# Substitutions in an antibody Fv against a Bacillus YokE-like PH domain-containing protein

The target was a YokE-like PH domain-containing protein from Bacillus: MIKQDLLYENELVKNYIQAYYKNQSGLSILAGNVFNSPNIPGTLVATNMRMFFYTEVMKVNKVLIEIDYKEIMKINEKKQSIGMLKTIPSIVVHHKEEEIFSTMGDLEAFSKLKSFFSVIPVNK

Starting Fv, numbered sequentially along each chain: VH: QVQLVQSGAEVKKPGSSVKVSCKASGGTFSNVGIHWVRQAPGQGLEWMGEIEPQYGAADYNQRFKGRVTITADESTSTAYMELSSLRSEDTAVYYCARSYLIGGPFGLDIWGQGTLVTVSS VL: DIVMTQTPLSLSVTPGQPASISCRSSQSLLDILGINDLHWYLQKPGQSPQLLIYEASNRASGVPDRFSGSGSGTDFTLKISRVEAEDVGVYYCMQYYDSPGTFGQGTKLEIK

Folding the sequences together gives this model.
């Protein structure tokens, strides 16, 4: 559960959606492995100030990634590999790094994920 | 169609341990939590802990600190709860139950049939 | 620990009449997304508990529409619009907003 103390003063939640986040860092604290990059279930939250991804998986009740809207350079759709000759649709947010979000092949849910991102401010 | 099938009833002596199994059939352990809940005779429900089988992470009720170990084997779709240093007040029916982590209801939507553990001196 | 308090603890109802069960938590169960981590279960005699209502107001699959949940924050209500004989058992509210998960004491529903 996402508690009030995660919000800054005067921060208002505008939208949210469940999604999977793919860790790009090559070091995965949640998995305990240096090179493991799992697709982590959680909640994307869009506020008046930022977007963040919250998860309770691996008993880490915290924000894994926080993206200030001012730092977003580009948001685009891309197919991502999930194994031997298998791809899924994903959304890539380009800021300091690439953050990858998907619905793990659920196309109906992915349509809703695209709608979630369609109103996210992009710096230009 | 997912069912949780638990191991059979057990009779134990004080100071011993018990390990109860919970096997999912008709589904997988992907993106779910497996909870353990007990019920002493004539009493209410008491939450013991949860595990995320896909990720191996567990959460415990501190009232059982040091006595409960919850594990899972995703390859066999089986979760386990082990309770050590048994006392007579641990006599209860032990349930496993499932919740979704994503893509489903967050309540405990499927429960095992329960496993009676009797601790007698 | 979040304390869950149910009222009444026992309820005797004539078939066809409504029933109402209250659950109060010692702190808010409402998160920043407007989701209440409050769930209702029915344990029929000799059976495992079964999910009735999740997240305060959503009926679980296969649950008749005579069951409804309402409330937010700290005060929650389960209503049965017309009690049937199959509704007998013990009703529990539960939270997992914080660890440990906790249940209310239970409300026993009997037919008059």
């Amino acid at each position: 559960m996402i508690k009030q103390d995660l919000l800054y003063e005067n921060e208002l939640v505008k939208n949210y959606i469940q999604a999977y986040y793919k860790n790009q860092s090559g070091l995965s604290i949640l998995a305990g492995n240096v090179f493991n990059s799992p697709n982590i279930p959680g909640t994307l939250v869009a506020t008046n100030m930022r977007m963040f991804f919250y998860t309770e998986v691996m008993k880490v009740n915290k924000v894994l990634i926080e993206i200030d809207y001012k730092e977003i350079m580009k948001i685009n759709e891309k197919k991502q590999s999930i194994g031997m000759l298998k791809t899924i649709p994903s959304i890539v947010v380009h800021h300091k790094e690439e953050e990858i979000f998907s619905t793990m092949g659920d196309l109906e849910a992915f349509s809703k994920l695209k709608s979630f991102f369609s109103v996210i401010p992009v710096n230009k | 169609q997912v069912q949780l099938v638990q191991s059979g009833a057990e009779v134990k002596k004080p100071g011993s341990s018990v390990k109860v199994s919970c096997k999912a059939s008709g589904g997988t352990f992907s993106n779910v939590g497996i909870h353990w809940v007990r019920q002493a005779p004539g009493q209410g429900l008491e939450w013991m802990g949860e595990i995320e089988p896909q990720y191996g992470a567990a959460d415990y009720n501190q009232r059982f600190k040091g006595r409960v170990t919850i594990t899972a084997d995703e390859s066999t779709s089986t979760a386990y709860m082990e309770l050590s240093s048994l006392r007579s007040e641990d006599t209860a029916v032990y349930y496993c139950a499932r919740s979704y982590l994503i893509g489903g209801p967050f309540g405990l939507d499927i429960w095992g049939q329960g496993t009676l553990v009797t601790v007698s001196s | 620990d979040i304390v869950m308090t149910q009222t009444p603890l026992s309820l005797s109802v004539t078939p066809g009449q409504p029933a109402s069960i209250s659950c109060r938590s010692s702190q808010s169960l409402l998160d920043i997304l407007g989701i209440n981590d409050l769930h209702w279960y029915l344990q029929k005699p000799g059976q495992s508990p079964q999910l009735l209502i999740y997240e305060a107001s959503n009926r679980a699959s296969g649950v008749p529409d005579r069951f409804s949940g309402s409330g937010s924050g700290t005060d929650f209500t389960l209503k049965i619009s017309r009690v049937e004989a199959e509704d007998v058992g013990v009703y529990y509210c539960m939270q997992y907003y914080d660890s440990p998960g906790t249940f209310g004491q239970g409300t026993k529903l009997e037919i008059k």

All structures and binding effects were computed and would need to be confirmed by experiment.

## Variant 1: heavy-chain E52Y and light-chain D37W

Relative to the starting design, these substitutions made the Fv a better predicted binder. Heavy-chain Glu52 had formed a salt bridge with target Lys59 and a hydrogen bond to the Met58 backbone. Tyr52 gave up both and packed against target Glu56, Val57 and Lys59. Light-chain Trp37 met target Met1 as the aspartate had, plausibly offering the methionine a more suitable nonpolar surface. The pair was carried forward as the current lead.

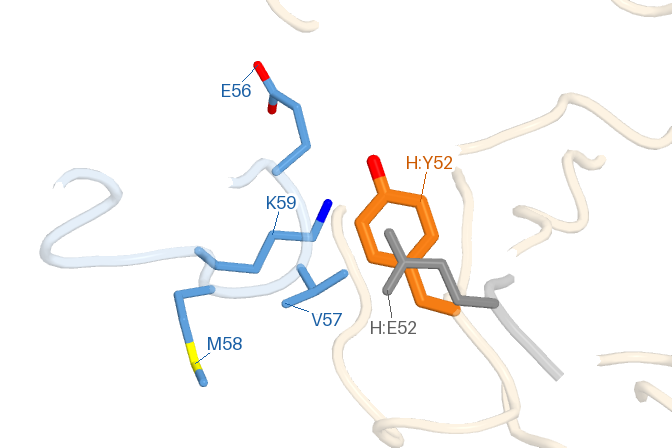
Heavy-chain E52Y, with the old side chain gray, the new one orange and target Glu56, Val57, Met58 and Lys59 blue. Dashes in these pictures mark polar contacts in a single prediction; the discussion ignores those that don't recur across predictions.

## Variant 2: heavy-chain Y52H and I102V

This pair made predicted binding far weaker than that of the current lead. No reliable complex was obtained, so the new contacts were unknown. Heavy-chain Ile102 had rested on target Gln18, Ala19, Tyr20 and Pro41, and heavy-chain Tyr52 on the loop around target Val57. Shrinking both side chains may have left these patches poorly filled.

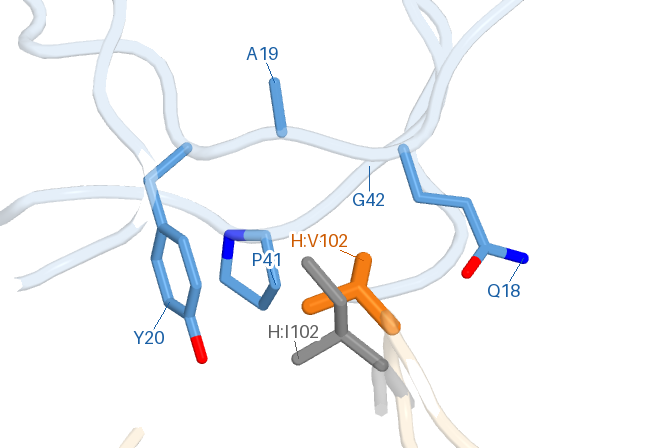
Heavy-chain I102V beside target Gln18, Ala19, Tyr20 and Pro41.

## Variant 3: heavy-chain I102S and light-chain L33F

Together, these changes sharply decreased computed affinity, and the Fv could not be placed with confidence. Serine probably removed much of the hydrophobic packing of heavy-chain Ile102. Phenylalanine may also have been too bulky where light-chain Leu33 had sat among target Ile2, Tyr16 and Val45.

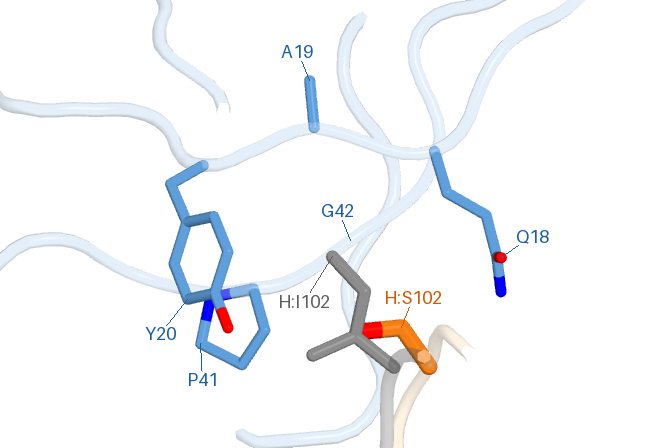
Heavy-chain I102S overlaid on the earlier pose, with target Gln18, Ala19, Tyr20 and Pro41.

## Variant 4: heavy-chain E50R and light-chain Y97W

These substitutions left the modelled hold on the target tighter, and the variant became the current lead. Light-chain Trp97 kept the tyrosine's contacts with target Met1 and Lys3, and its larger ring may have covered their long side chains better. Heavy-chain Arg50 lost the glutamate's salt bridge to target Lys59 and found no stable partner. That bridge thus appeared dispensable, although neither substitution could be credited alone.

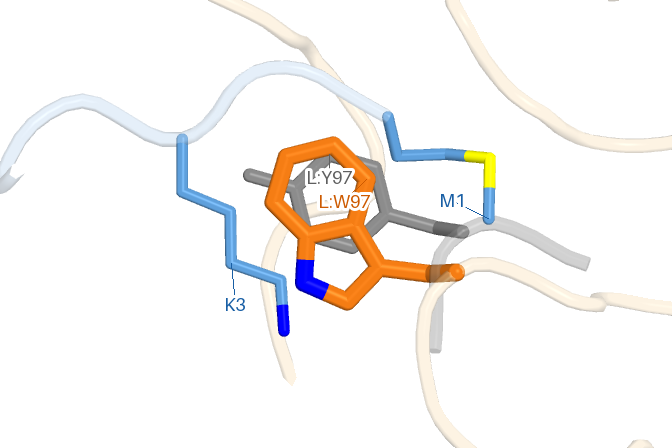
Light-chain Y97W beside target Met1 and Lys3.

## Variant 5: light-chain D31E and I35R

Compared with the current lead, this pair made the Fv a poorer predicted binder. Light-chain Asp31 had only grazed target Met1 and Ile2, whereas Glu31 packed against Ile2 and hydrogen-bonded to its backbone. Light-chain Arg35 lost the isoleucine's faint contact with target Tyr16. The cost of bringing charges near a nonpolar patch may have outweighed the added bond.

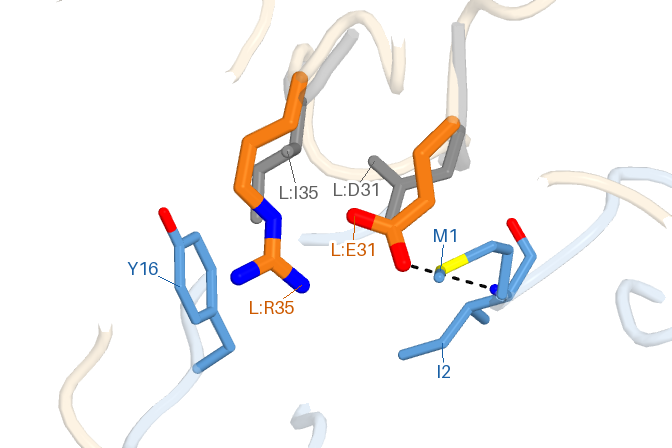
Light-chain D31E and I35R with target Met1, Ile2 and Tyr16.

## Variant 6: light-chain I35M and W97Q

The two substitutions weakened computed binding. Light-chain Met35 brushed target Tyr16 much as isoleucine had. Light-chain Gln97 gained a backbone-to-backbone hydrogen bond with target Met1 but lost the tryptophan's packing against Met1 and Lys3. Removal of the aromatic surface was the likelier cause, though it was not tested separately.

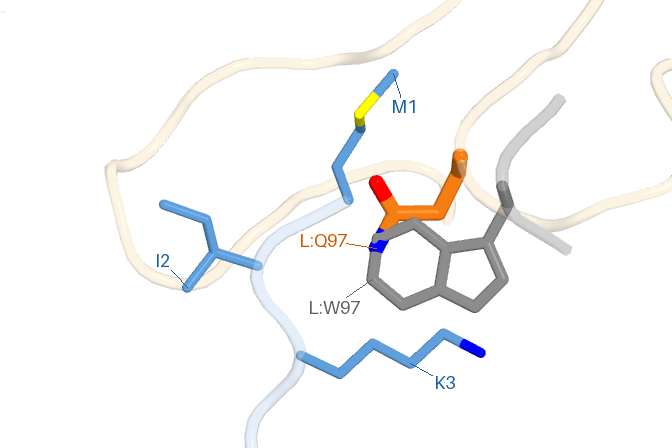
Light-chain W97Q with target Met1, Ile2 and Lys3.

## Variant 7: heavy-chain Y55A and I102F

These changes greatly decreased predicted affinity. Heavy-chain Tyr55 had lain against target Phe35, Pro41 and Val57 and hydrogen-bonded to the Asn39 backbone, whereas alanine reached only Val57. Heavy-chain Phe102 retained target Gln18, Tyr20 and Pro41 but not Ala19, and the hydrogen bond from heavy-chain Asn31 to target Tyr20 disappeared. Both substitutions may have contributed.

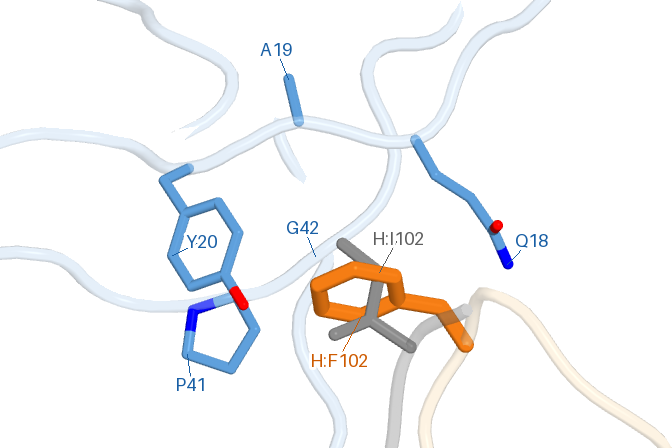
Heavy-chain I102F with target Gln18, Ala19, Tyr20 and Pro41.

## Variant 8: heavy-chain A57I and I102F

This pair left the modelled hold looser than that of the current lead. Packing nevertheless grew, as heavy-chain Ile57 engaged target Val57 more fully and heavy-chain Phe102 added target Gly42. However, two hydrogen bonds were lost, from heavy-chain Asn31 to target Tyr20 and from heavy-chain Tyr55 to target Asn39. The first was missing in both variants with phenylalanine, suggesting that the larger ring disturbed its neighbours.

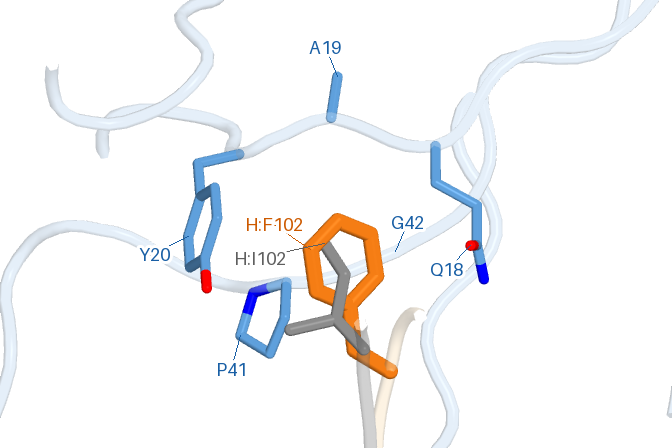
Heavy-chain I102F with target Gln18, Ala19, Tyr20, Pro41 and Gly42.

## Variant 9: light-chain L33Q

Against the current lead, L33Q made the Fv a far poorer predicted binder. Light-chain Leu33 had bridged target Ile2 and the strand residues Tyr16 and Val45, and without it no dependable binding mode emerged. This single substitution suggested that the patch needed a hydrophobic partner, since burying an amide without hydrogen bonds is costly.

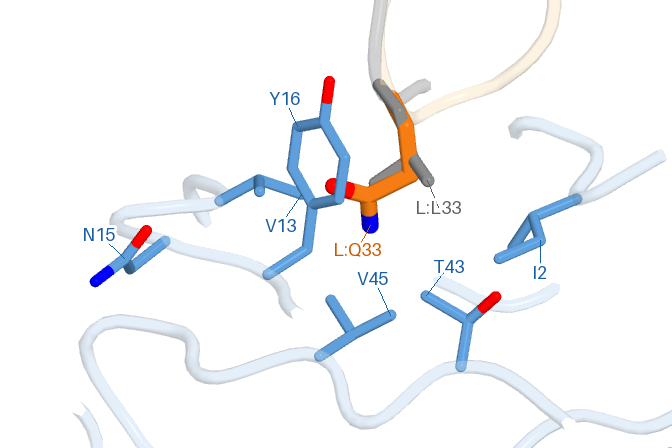
Light-chain L33Q overlaid on the earlier pose, with target Ile2, Val13, Tyr16 and Val45.

## Variant 10: heavy-chain Y52R and light-chain Y96F

These substitutions made predicted binding much weaker and left the geometry of the complex uncertain. Heavy-chain Tyr52 had rested on target Glu56 and Val57, while light-chain Tyr96 had only skimmed target Met1. Arginine may have packed less well or been repelled by nearby target Lys59. Both variants that replaced Tyr52 fared badly, but each carried a second change.

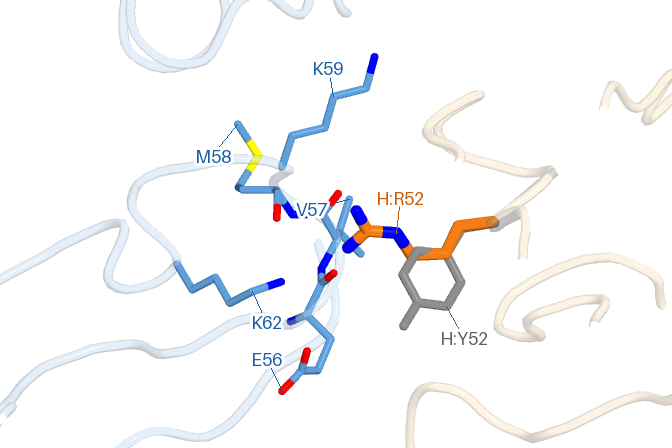
Heavy-chain Y52R overlaid on the earlier pose, with target Glu56, Val57, Lys59 and Lys62.

## Variant 11: heavy-chain A57V and light-chain D98P

The pair steeply reduced computed affinity, and no trustworthy complex resulted. Proline could not reproduce the salt bridge from light-chain Asp98 to target Lys3 and may have distorted CDR-L3. Heavy-chain Ala57 had lain at the edge of target Val57, and crowding there was also possible, since neither variant that enlarged it improved.

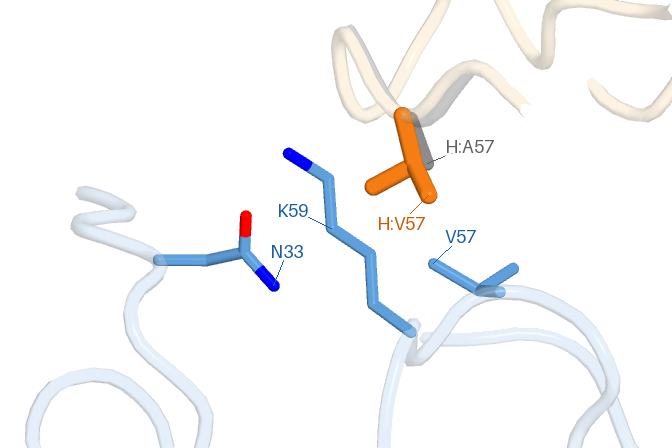
Heavy-chain A57V overlaid on the earlier pose, with target Asn33, Val57 and Lys59.

## Variant 12: heavy-chain Y55H and light-chain I35V

These changes left the predicted grip on the target far looser. Heavy-chain His55 still met target Phe35, Pro41 and Val57 but lacked the tyrosine's hydrogen bond to the Asn39 backbone. Light-chain Val35 made no lasting contact, and nearby light-chain Leu33 lost target Val45. Together with variant 7, this hinted that the tyrosine hydroxyl mattered, although the light-chain losses could also have contributed.

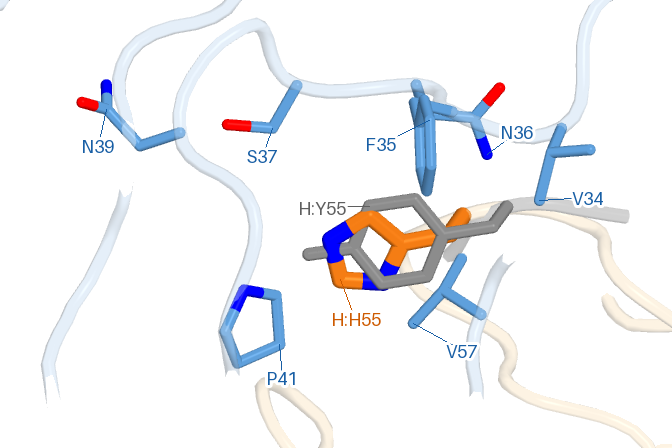
Heavy-chain Y55H with target Phe35, Asn39, Pro41 and Val57.

## Variant 13: light-chain I32V

Relative to the current lead, I32V made the Fv a better predicted binder, and it was carried forward. Light-chain Val32 preserved the backbone-to-backbone hydrogen bond with target Ile2 and the packing against Ile2, Lys3, Gln4, Leu7 and Val13. Elsewhere, heavy-chain Asn31 gained contact with target Pro41. The smaller side chain may have let the Fv settle better, but the unchanged local contacts did not explain the gain.

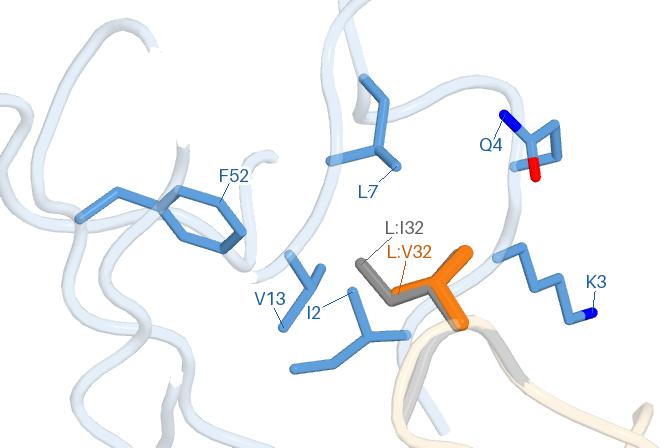
Light-chain I32V with target Ile2, Lys3, Gln4, Leu7 and Val13.

## Variant 14: light-chain D31I

D31I made computed binding far weaker than that of the current lead, with no well-defined complex. The marginal contacts of light-chain Asp31 with target Met1 and Ile2 did not account for so large an effect. Since the variant with glutamate also fell behind, the short aspartate may have helped to shape CDR-L1.

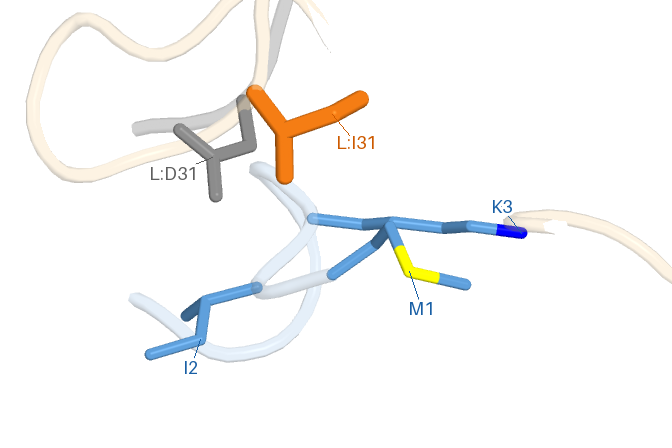
Light-chain D31I overlaid on the earlier pose, with target Met1, Ile2 and Lys3.

## Variant 15: light-chain V32I and W37D

These two reversions greatly decreased predicted affinity, and the Fv had no reliable placement. Light-chain Ile32 had supported a defined complex in variant 4, which differed from this variant only in having light-chain Trp37. The comparison pointed to the tryptophan as important, probably because its ring covered target Met1 better than a carboxylate could.

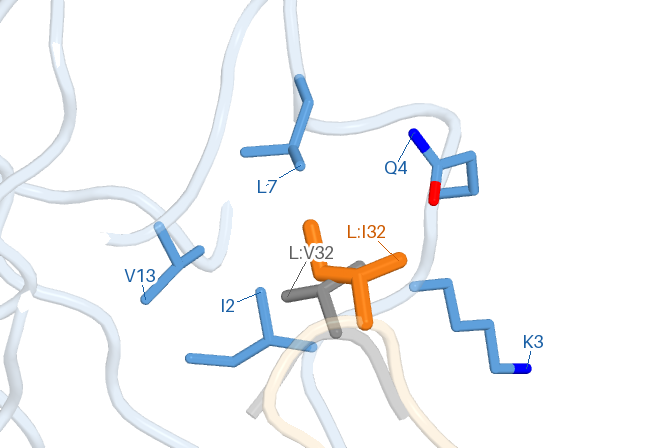
Light-chain V32I overlaid on the earlier pose, with target Ile2, Lys3, Gln4, Leu7 and Val13.

## Combined substitutions: heavy-chain E50R and E52Y, light-chain I32V, D37W and Y97W

The best design overall was variant 13: VH: QVQLVQSGAEVKKPGSSVKVSCKASGGTFSNVGIHWVRQAPGQGLEWMGRIYPQYGAADYNQRFKGRVTITADESTSTAYMELSSLRSEDTAVYYCARSYLIGGPFGLDIWGQGTLVTVSS VL: DIVMTQTPLSLSVTPGQPASISCRSSQSLLDVLGINWLHWYLQKPGQSPQLLIYEASNRASGVPDRFSGSGSGTDFTLKISRVEAEDVGVYYCMQYWDSPGTFGQGTKLEIK

It was predicted to bind far better than the starting Fv, with moderate confidence in the modelled interface.

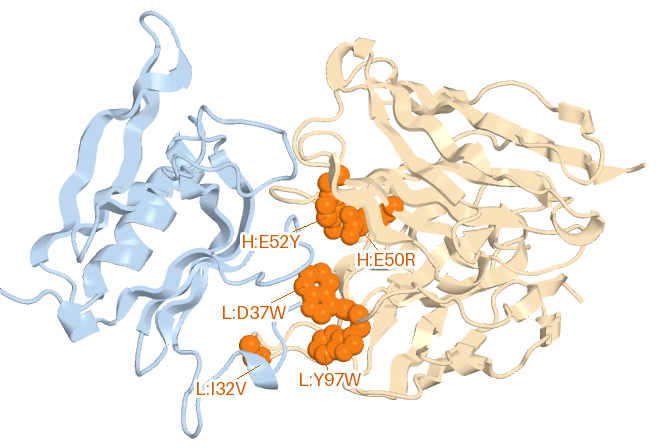
The final complex, with the target pale blue, the Fv pale orange and side chains that differ from the start as orange spheres.

Around the target's N-terminus, the predictions favored large aromatic and compact aliphatic light-chain residues. Trp37 and Trp97 covered target Met1, Val32 paired with the backbone of target Ile2, and Leu33 fitted against target Ile2, Tyr16 and Val45. They also favored keeping light-chain Asp31 and, less certainly, Asp98 opposite target Lys3.

On the heavy chain, they favored Ile102 against target Tyr20 and Pro41, Tyr55 bonded to the target Asn39 backbone, and Tyr52 against target Glu56 and Val57. These preferences, like that for light-chain Trp97, rested on paired substitutions. Salt bridges to target Lys59 appeared unnecessary.

The predictions argued against polar replacements at light-chain positions 33, 37 and 97, against resizing heavy-chain Ile102, and against adding bulk at the expense of existing hydrogen bonds.